The target is a DUF4365 domain-containing protein from Tetragenococcus.

Target sequence: MLTTSIISVQIRKVFYPFIIAKAKDGHYLYLSLTSKERKDSVFWEVMLRISEANLWLPLDKNTYQLLESDWLSV

Starting antibody Fv, with heavy (H:) and light (L:) chains each numbered sequentially: VH: QITLKESGPTLVKPTQTLTLTCTFSGFSVSSPELLASWIRQPPGKALEWLASILGSDIKSYNPSLKSRLTVTKDTSKNQVVLTMTNMDPVDTATYYCARFDVFAYDYWGQGTLVTVSS VL: DIQMTQSPSSLSTSVGDRVTITCRASQDISNYLAWYQQKPGKAPKLLIYDATTLQSGVASRFSGSGSGTDFTFTISSLQPEDVATYFCQQSYNLPPTFGQGTKLEIK

The predicted pose of the binder on its target:
Amino acid sequence: MLTTSIISVQIRKVFYPFIIAKAKDGHYLYLSLTSKERKDSVFWEVMLRISEANLWLPLDKNTYQLLESDWLSV
Amino acid sequence: QITLKESGPTLVKPTQTLTLTCTFSGFSVSSPELLASWIRQPPGKALEWLASILGSDIKSYNPSLKSRLTVTKDTSKNQVVLTMTNMDPVDTATYYCARFDVFAYDYWGQGTLVTVSS
Amino acid sequence: DIQMTQSPSSLSTSVGDRVTITCRASQDISNYLAWYQQKPGKAPKLLIYDATTLQSGVASRFSGSGSGTDFTFTISSLQPEDVATYFCQQSYNLPPTFGQGTKLEIK
Repeated sequence: MLTTSIISVQIRKVFYPFIIAKAKDGHYLYLSLTSKERKDSVFWEVMLRISEANLWLPLDKNTYQLLESDWLSV
Repeated sequence: QITLKESGPTLVKPTQTLTLTCTFSGFSVSSPELLASWIRQPPGKALEWLASILGSDIKSYNPSLKSRLTVTKDTSKNQVVLTMTNMDPVDTATYYCARFDVFAYDYWGQGTLVTVSS
Repeated sequence: DIQMTQSPSSLSTSVGDRVTITCRASQDISNYLAWYQQKPGKAPKLLIYDATTLQSGVASRFSGSGSGTDFTFTISSLQPEDVATYFCQQSYNLPPTFGQGTKLEIK
């Protein structure tokens, strides 16, 4: 059975190795980062810029992961 | 109501390994909102952060102690576990577990005094 | 590591007096600072977060101010139950670091 639920979050705070996001309903959560994301210096730079720009990102509500690799492809 | 409770030995001999357990009640250790930390306080001294673990199992350690520390979760028991190797009398302290919300440590365990002596 | 330095180390004053404690960070930490109260044999209790925001359930006589490197904690009118050690903590970077504390006593 596929259950998918996408929530939108803004990146509220970035401090290695943790990222705090804020959902539209106002609650905060920590992102679940993959090993590849944690080790990628470009990922961390992109997260900081997204946070500064107050952009909204799609997040898998069940895993709390960013949708796979979309930020890398941009 | 959210509560945290530390458990483990109160007396440890030099060179032994310390294992401490923090049991959460009223809050899941798998929650995406969880950053759980171990923090110690030597008698009469400042608090010192040891390690943190997210509900997603991402971990971070105090760099000066990293080689001696391991933090893990046991989700079936709703526990966070700290292991610290090669204990020394200078490691005598009260050990706390605490929950960091987004802003600060809002819930603390009662603490457990660990004495390291021959 | 960001060092947190508190002043004074201890303070003895009278019930009803205004109490001021300062905390200085070794670098700019924006407003990522918390204040805790710790009574002997007890765990710390969060009083203030984000430098100025009072934690729910904390008495209004407690307040905080400052940003950047210089922070102030104030008790507007000291009560007997306020005898404790108070300390600051930065959450700007890992490792989170704590001030050495200020012991507050009543004359």

All structures and binding outcomes here are predictions from modeled complexes, not measurements.

Trial 1. Mutating H:serine 52 to threonine is likely, relative to the starting design, detrimental to predicted binding. H:Ser52 in CDR-H2 rests against target Phe18, and the variant has no reliable modeled pose. The added methyl group may crowd the ring. Serine stays.

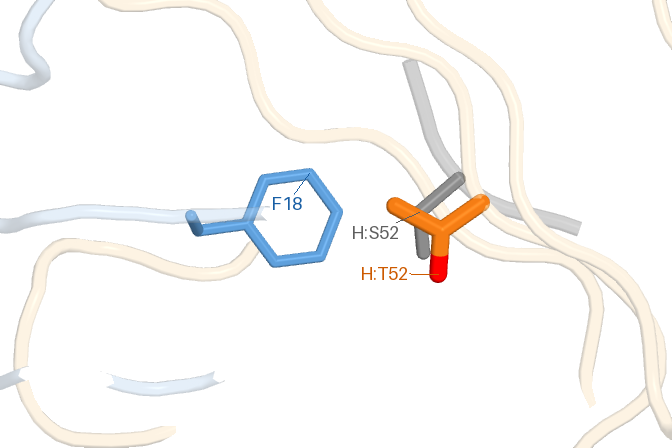
H:serine 52 to threonine beside target Phe18, with the old side chain in gray, the new one in orange and target residues in blue. Only one of the repeated predictions is pictured each time, with dashes for its possible hydrogen bonds; only those that persist from model to model count as bonds in the text.

Trial 2. Entry for the H:glutamate 33 to glutamine variant. Predicted verdict: impaired binder. H:Glu33 in CDR-H1 only grazes the target strand from His27 to Tyr30. Glutamine keeps the shape and removes the charge, and the complex can no longer be placed with confidence. Such faint contacts do not explain the loss, and the mutation is dropped.

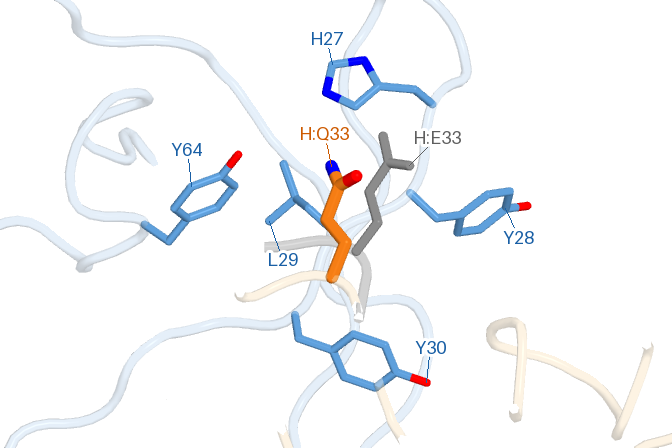
H:glutamate 33 to glutamine, with target His27 to Tyr30 and Tyr64.

Trial 3. With H:leucine 35 to glutamine, the modeled complex seems far more loosely bound. H:Leu35 in CDR-H1 lies against target Phe18 and Tyr30, while the variant's pose is uncertain. A plausible cost is burying a long, polar amide against these rings without a hydrogen-bond partner. Leucine stays.

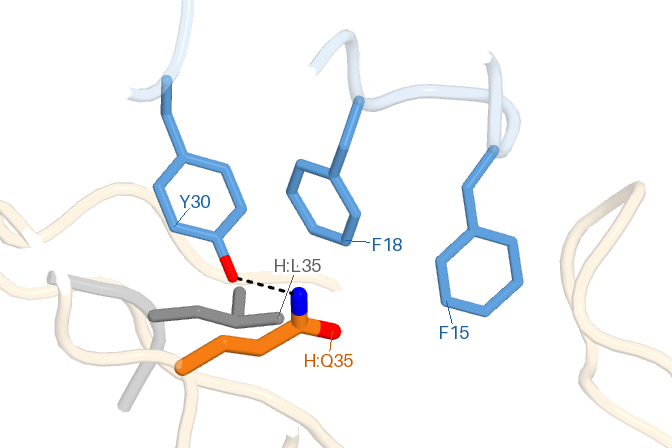
H:leucine 35 to glutamine, with target Phe15, Phe18 and Tyr30.

Trial 4. Summary for H:glutamate 33 to tyrosine: a neutral change in predicted binding. The tyrosine settles against target Tyr28 and Leu29, which glutamate hardly reaches. Evidently the negative charge is dispensable here, yet the extra packing brings no net benefit. Glutamate is retained.

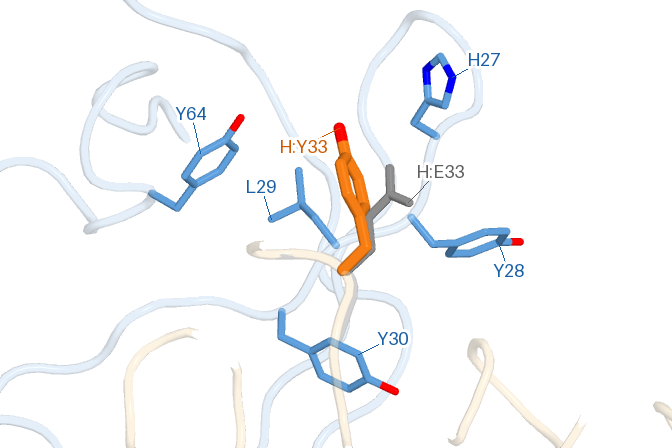
H:glutamate 33 to tyrosine, with target His27 to Tyr30 and Tyr64.

Trial 5. Mutating H:aspartate 101 to glycine is predicted to be detrimental to binding, relative to the best design so far. H:Asp101 in CDR-H3 makes only glancing contact with target Tyr30, and the variant yields no dependable pose. Direct contacts explain little, though glycine may loosen the loop that presents H:Val102 and H:Phe103 to the target. Aspartate stays.

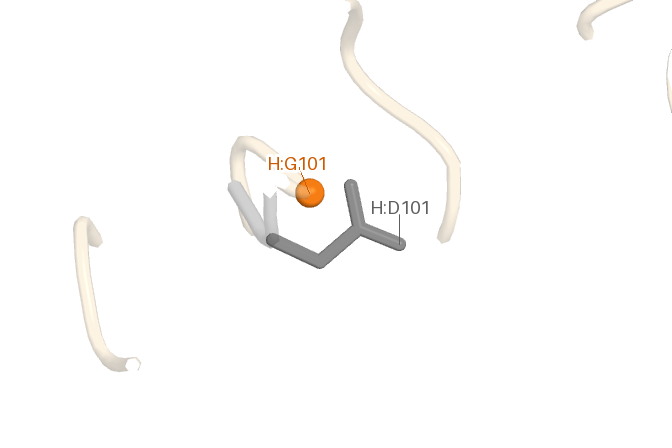
H:aspartate 101 to glycine, with no target residue near enough to draw.

Trial 6. Entry for the H:proline 32 to glutamate variant. Computed verdict: impaired binder. H:Pro32 in CDR-H1 forms a backbone-to-backbone hydrogen bond with target Tyr30 and leans on target Tyr64. The variant's contacts are uncertain, but a carboxylate may be poorly solvated where the two backbones meet. The mutation is set aside.

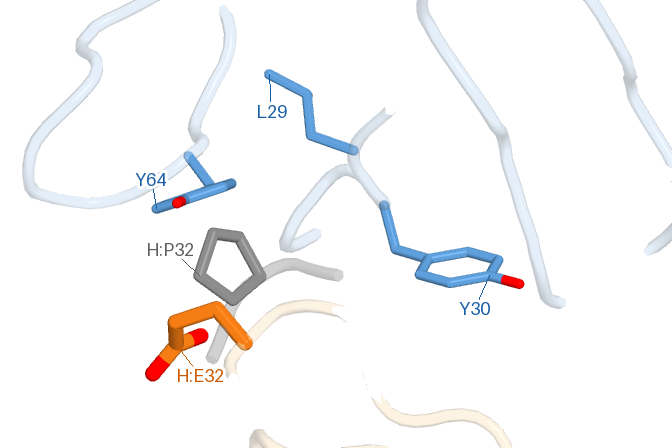
H:proline 32 to glutamate, with target Leu29, Tyr30 and Tyr64.

Trial 7. With L:leucine 94 to glutamate, the predicted complex seems more loosely bound. L:Leu94 in CDR-L3 covers target Phe15 and Phe18, and no convincing pose emerges after the change. Putting a charge against these rings probably sacrifices hydrophobic packing and adds a desolvation cost. Leucine is kept.

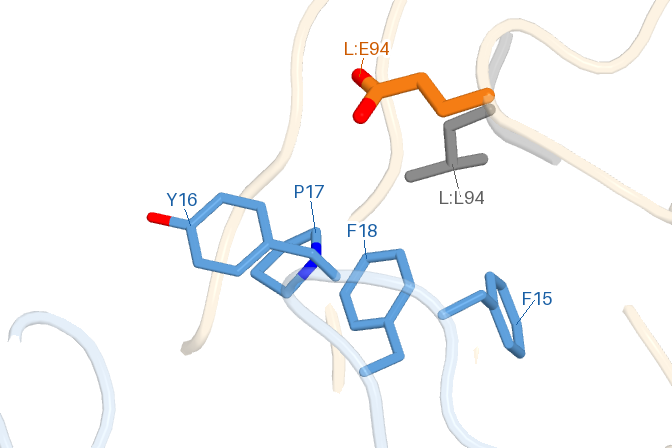
L:leucine 94 to glutamate, laid onto the earlier design's pose, with target Phe15 to Phe18.

Trial 8. Summary for H:serine 60 to threonine: a large predicted setback. H:Ser60 in CDR-H2 fits against target Pro17 and Phe18, whereas the threonine variant cannot be positioned reliably. As at H:Ser52, the hydroxyl is preserved, which suggests there is little room for a branched side chain near Phe18. Serine stays.

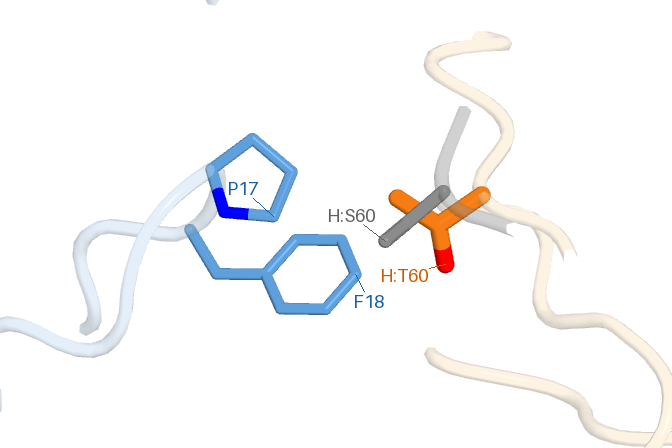
H:serine 60 to threonine, with target Pro17 and Phe18.

Trial 9. Mutating H:phenylalanine 100 to isoleucine is expected to be strongly detrimental to binding, compared with the best design so far. H:Phe100 in CDR-H3 merely brushes target Tyr30, and the variant's placement is unresolved. That contact cannot account for so large a loss; the ring may instead support the shape of the loop. Phenylalanine is retained.

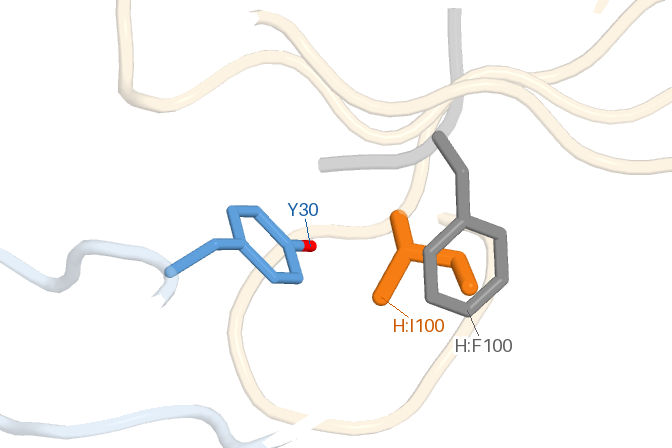
H:phenylalanine 100 to isoleucine, with target Tyr30.

Trial 10. Entry for the L:tyrosine 92 to aspartate variant. Predicted verdict: improved binder. L:Tyr92 in CDR-L3 only skims target Lys13 and Phe15. L:Asp92 forms a salt bridge with Lys13 and also hydrogen-bonds to it through the backbone, while the backbone bond from L:Ser91 to that lysine is lost. Pairing the lysine's positive charge appears to outweigh this loss. The variant becomes the best design so far.

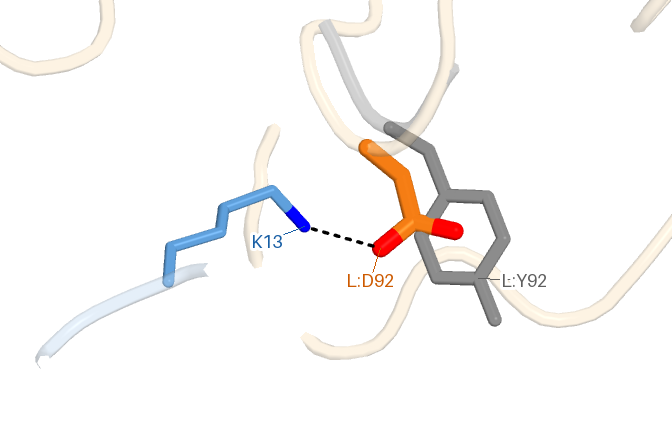
L:tyrosine 92 to aspartate, with target Lys13.

Trial 11. With L:proline 96 to phenylalanine, the modeled complex seems far more tightly bound. L:Pro96 in CDR-L3 has no consistent contact with the target, but L:Phe96 reaches target Phe15. On the other chain, H:Val102 gains contact with target Tyr30. The new ring probably fills empty space beside a hydrophobic surface and may help seat the heavy chain too. It is carried forward with L:Asp92.

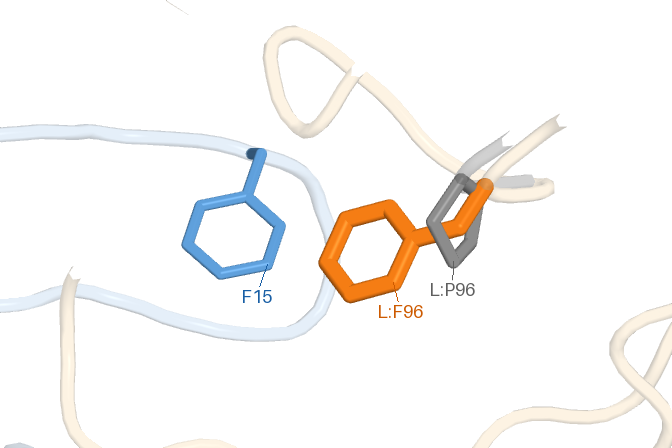
L:proline 96 to phenylalanine, with target Phe15.

Trial 12. Summary for H:serine 56 to glutamine: a setback in computed binding. H:Ser56 in CDR-H2 sits against Ser32 in a target loop, and glutamine keeps only a trace of that contact. The longer side chain may have to turn away from a spot that serine fits. The mutation is dropped.

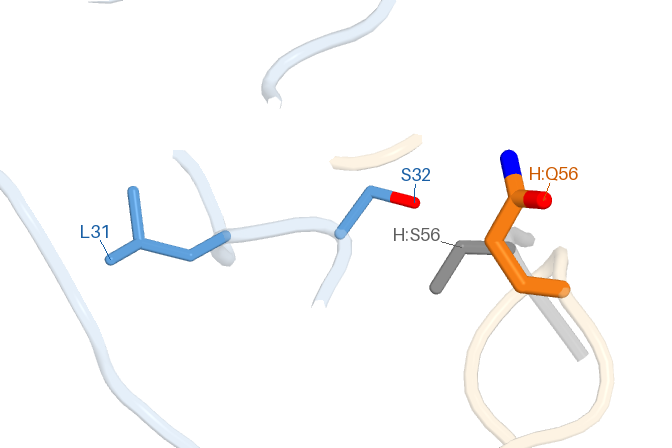
H:serine 56 to glutamine, with target Leu31 and Ser32.

Trial 13. Mutating H:leucine 54 to methionine is likely, relative to the best design so far, detrimental to modeled binding. Either side chain at this CDR-H2 position contacts target Phe18 and Tyr30, so the differences lie elsewhere. L:Asp92 loses its salt bridge and backbone hydrogen bond to target Lys13, and H:Val102 leaves target Tyr30. In exchange, L:Ser91 regains its backbone bond to Lys13 and H:Leu35 meets target Phe15. The flexible, unbranched methionine may shift how the whole Fv sits, at the expense of the charge pair. Leucine stays.

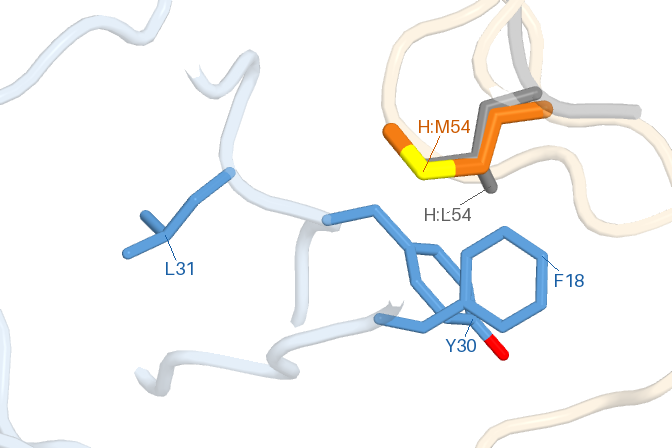
H:leucine 54 to methionine, with target Phe18, Tyr30 and Leu31.

Trial 14. Entry for the H:proline 32 to asparagine variant. Predicted verdict: equivalent binder. H:Asn32 preserves the backbone pairing with target Tyr30 and the contact with target Tyr64. It adds a hydrogen bond to the Tyr30 backbone, and H:Glu33 gains one to Tyr64. These bonds may only repay the cost of displacing water. The contrast with glutamate suggests that charge or length matters more than the proline ring, although the light chain has changed between the two trials. Proline is kept.

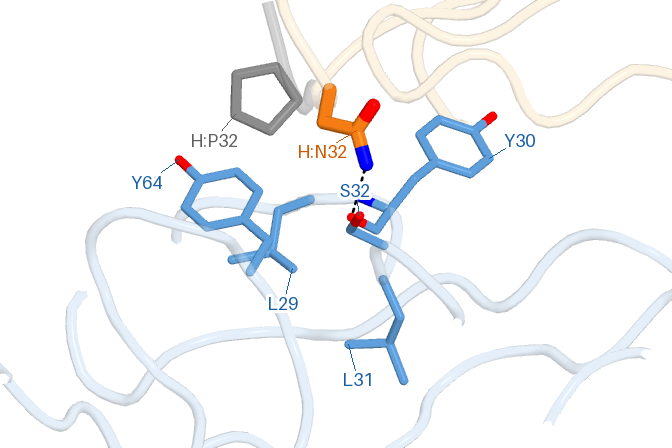
H:proline 32 to asparagine, with target Leu29 to Ser32 and Tyr64.

Trial 15. With H:leucine 35 to serine, the modeled complex seems about as tightly bound. H:Ser35 still touches target Tyr30 but gives up target Phe18. Leucine's bulk thus appears dispensable in this design. A short polar group may avoid the burial that seems to penalize glutamine, or the light-chain mutations made since then may cushion the change. Leucine is retained.

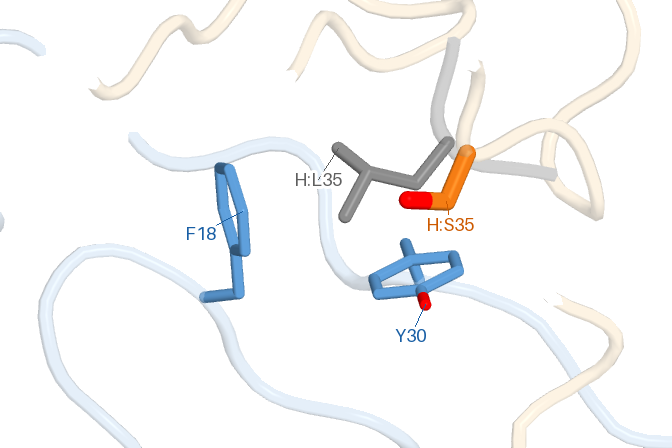
H:leucine 35 to serine, with target Phe18 and Tyr30.

Trial 16. Summary for H:valine 102 to phenylalanine: a predicted improvement. H:Val102 in CDR-H3 contacts target Ile20, Tyr28 and Tyr30. H:Phe102 keeps these and extends to target Leu29, while H:Leu35 picks up target Phe15. The broader ring probably covers this hydrophobic face of the strands more fully. The mutation is kept.

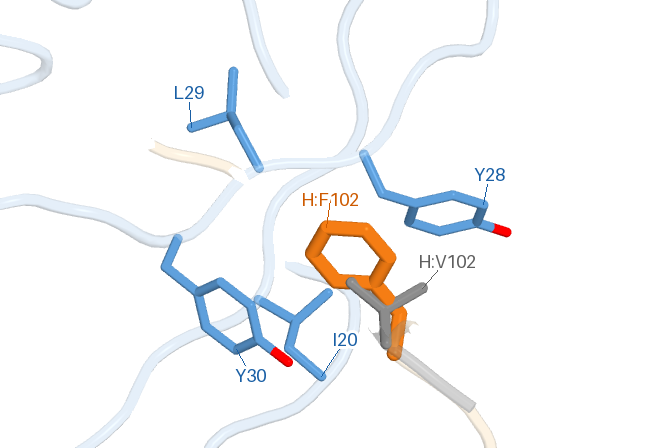
H:valine 102 to phenylalanine, with target Ile20, Tyr28, Leu29 and Tyr30.

The best design overall combines L:tyrosine 92 to aspartate, L:proline 96 to phenylalanine and H:valine 102 to phenylalanine. Its interface is modeled with confidence, and its predicted binding is far better than that of the starting design.

Final sequences: VH: QITLKESGPTLVKPTQTLTLTCTFSGFSVSSPELLASWIRQPPGKALEWLASILGSDIKSYNPSLKSRLTVTKDTSKNQVVLTMTNMDPVDTATYYCARFDFFAYDYWGQGTLVTVSS VL: DIQMTQSPSSLSTSVGDRVTITCRASQDISNYLAWYQQKPGKAPKLLIYDATTLQSGVASRFSGSGSGTDFTFTISSLQPEDVATYFCQQSDNLPFTFGQGTKLEIK

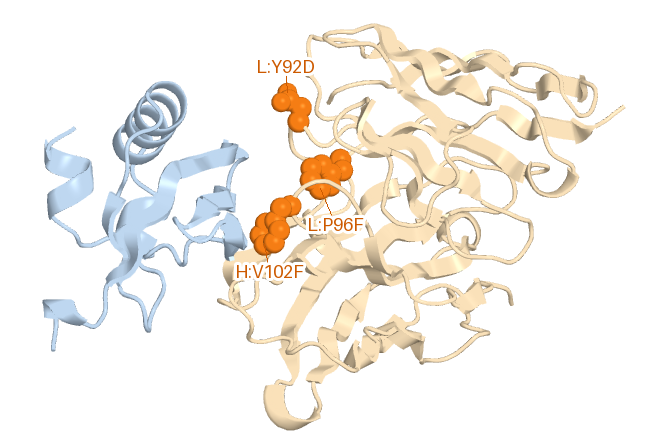
The whole final complex, with the target in pale blue, the binder in pale orange and the side chains that differ from the start as orange spheres.

Against this target, the predictions favor hydrophobic coverage of the aromatic surface formed by Phe15, Phe18, Tyr28 and Tyr30, together with an acidic partner for target Lys13, supplied by L:Asp92. L:Phe96 and L:Leu94 cover Phe15, while H:Phe102 and H:Phe103 lay rings on the patch around Tyr28. H:Leu54 spans Phe18 and Tyr30, and the unvaried H:Ile58 contacts target Pro17, Phe18, Leu33 and Arg38. Small side chains are preferred at H:Ser52, H:Ser56 and H:Ser60. The backbone pairing with Tyr30 suits a compact, uncharged residue, either H:Pro32 or H:Asn32.

The predictions disfavor threonine at the serines beside Phe18, glutamate in place of H:Pro32 or L:Leu94, methionine in place of H:Leu54, and glutamine in place of H:Glu33, H:Leu35 or H:Ser56. They also favor keeping H:Phe100 and H:Asp101, which hardly meet the target but may hold CDR-H3 in shape.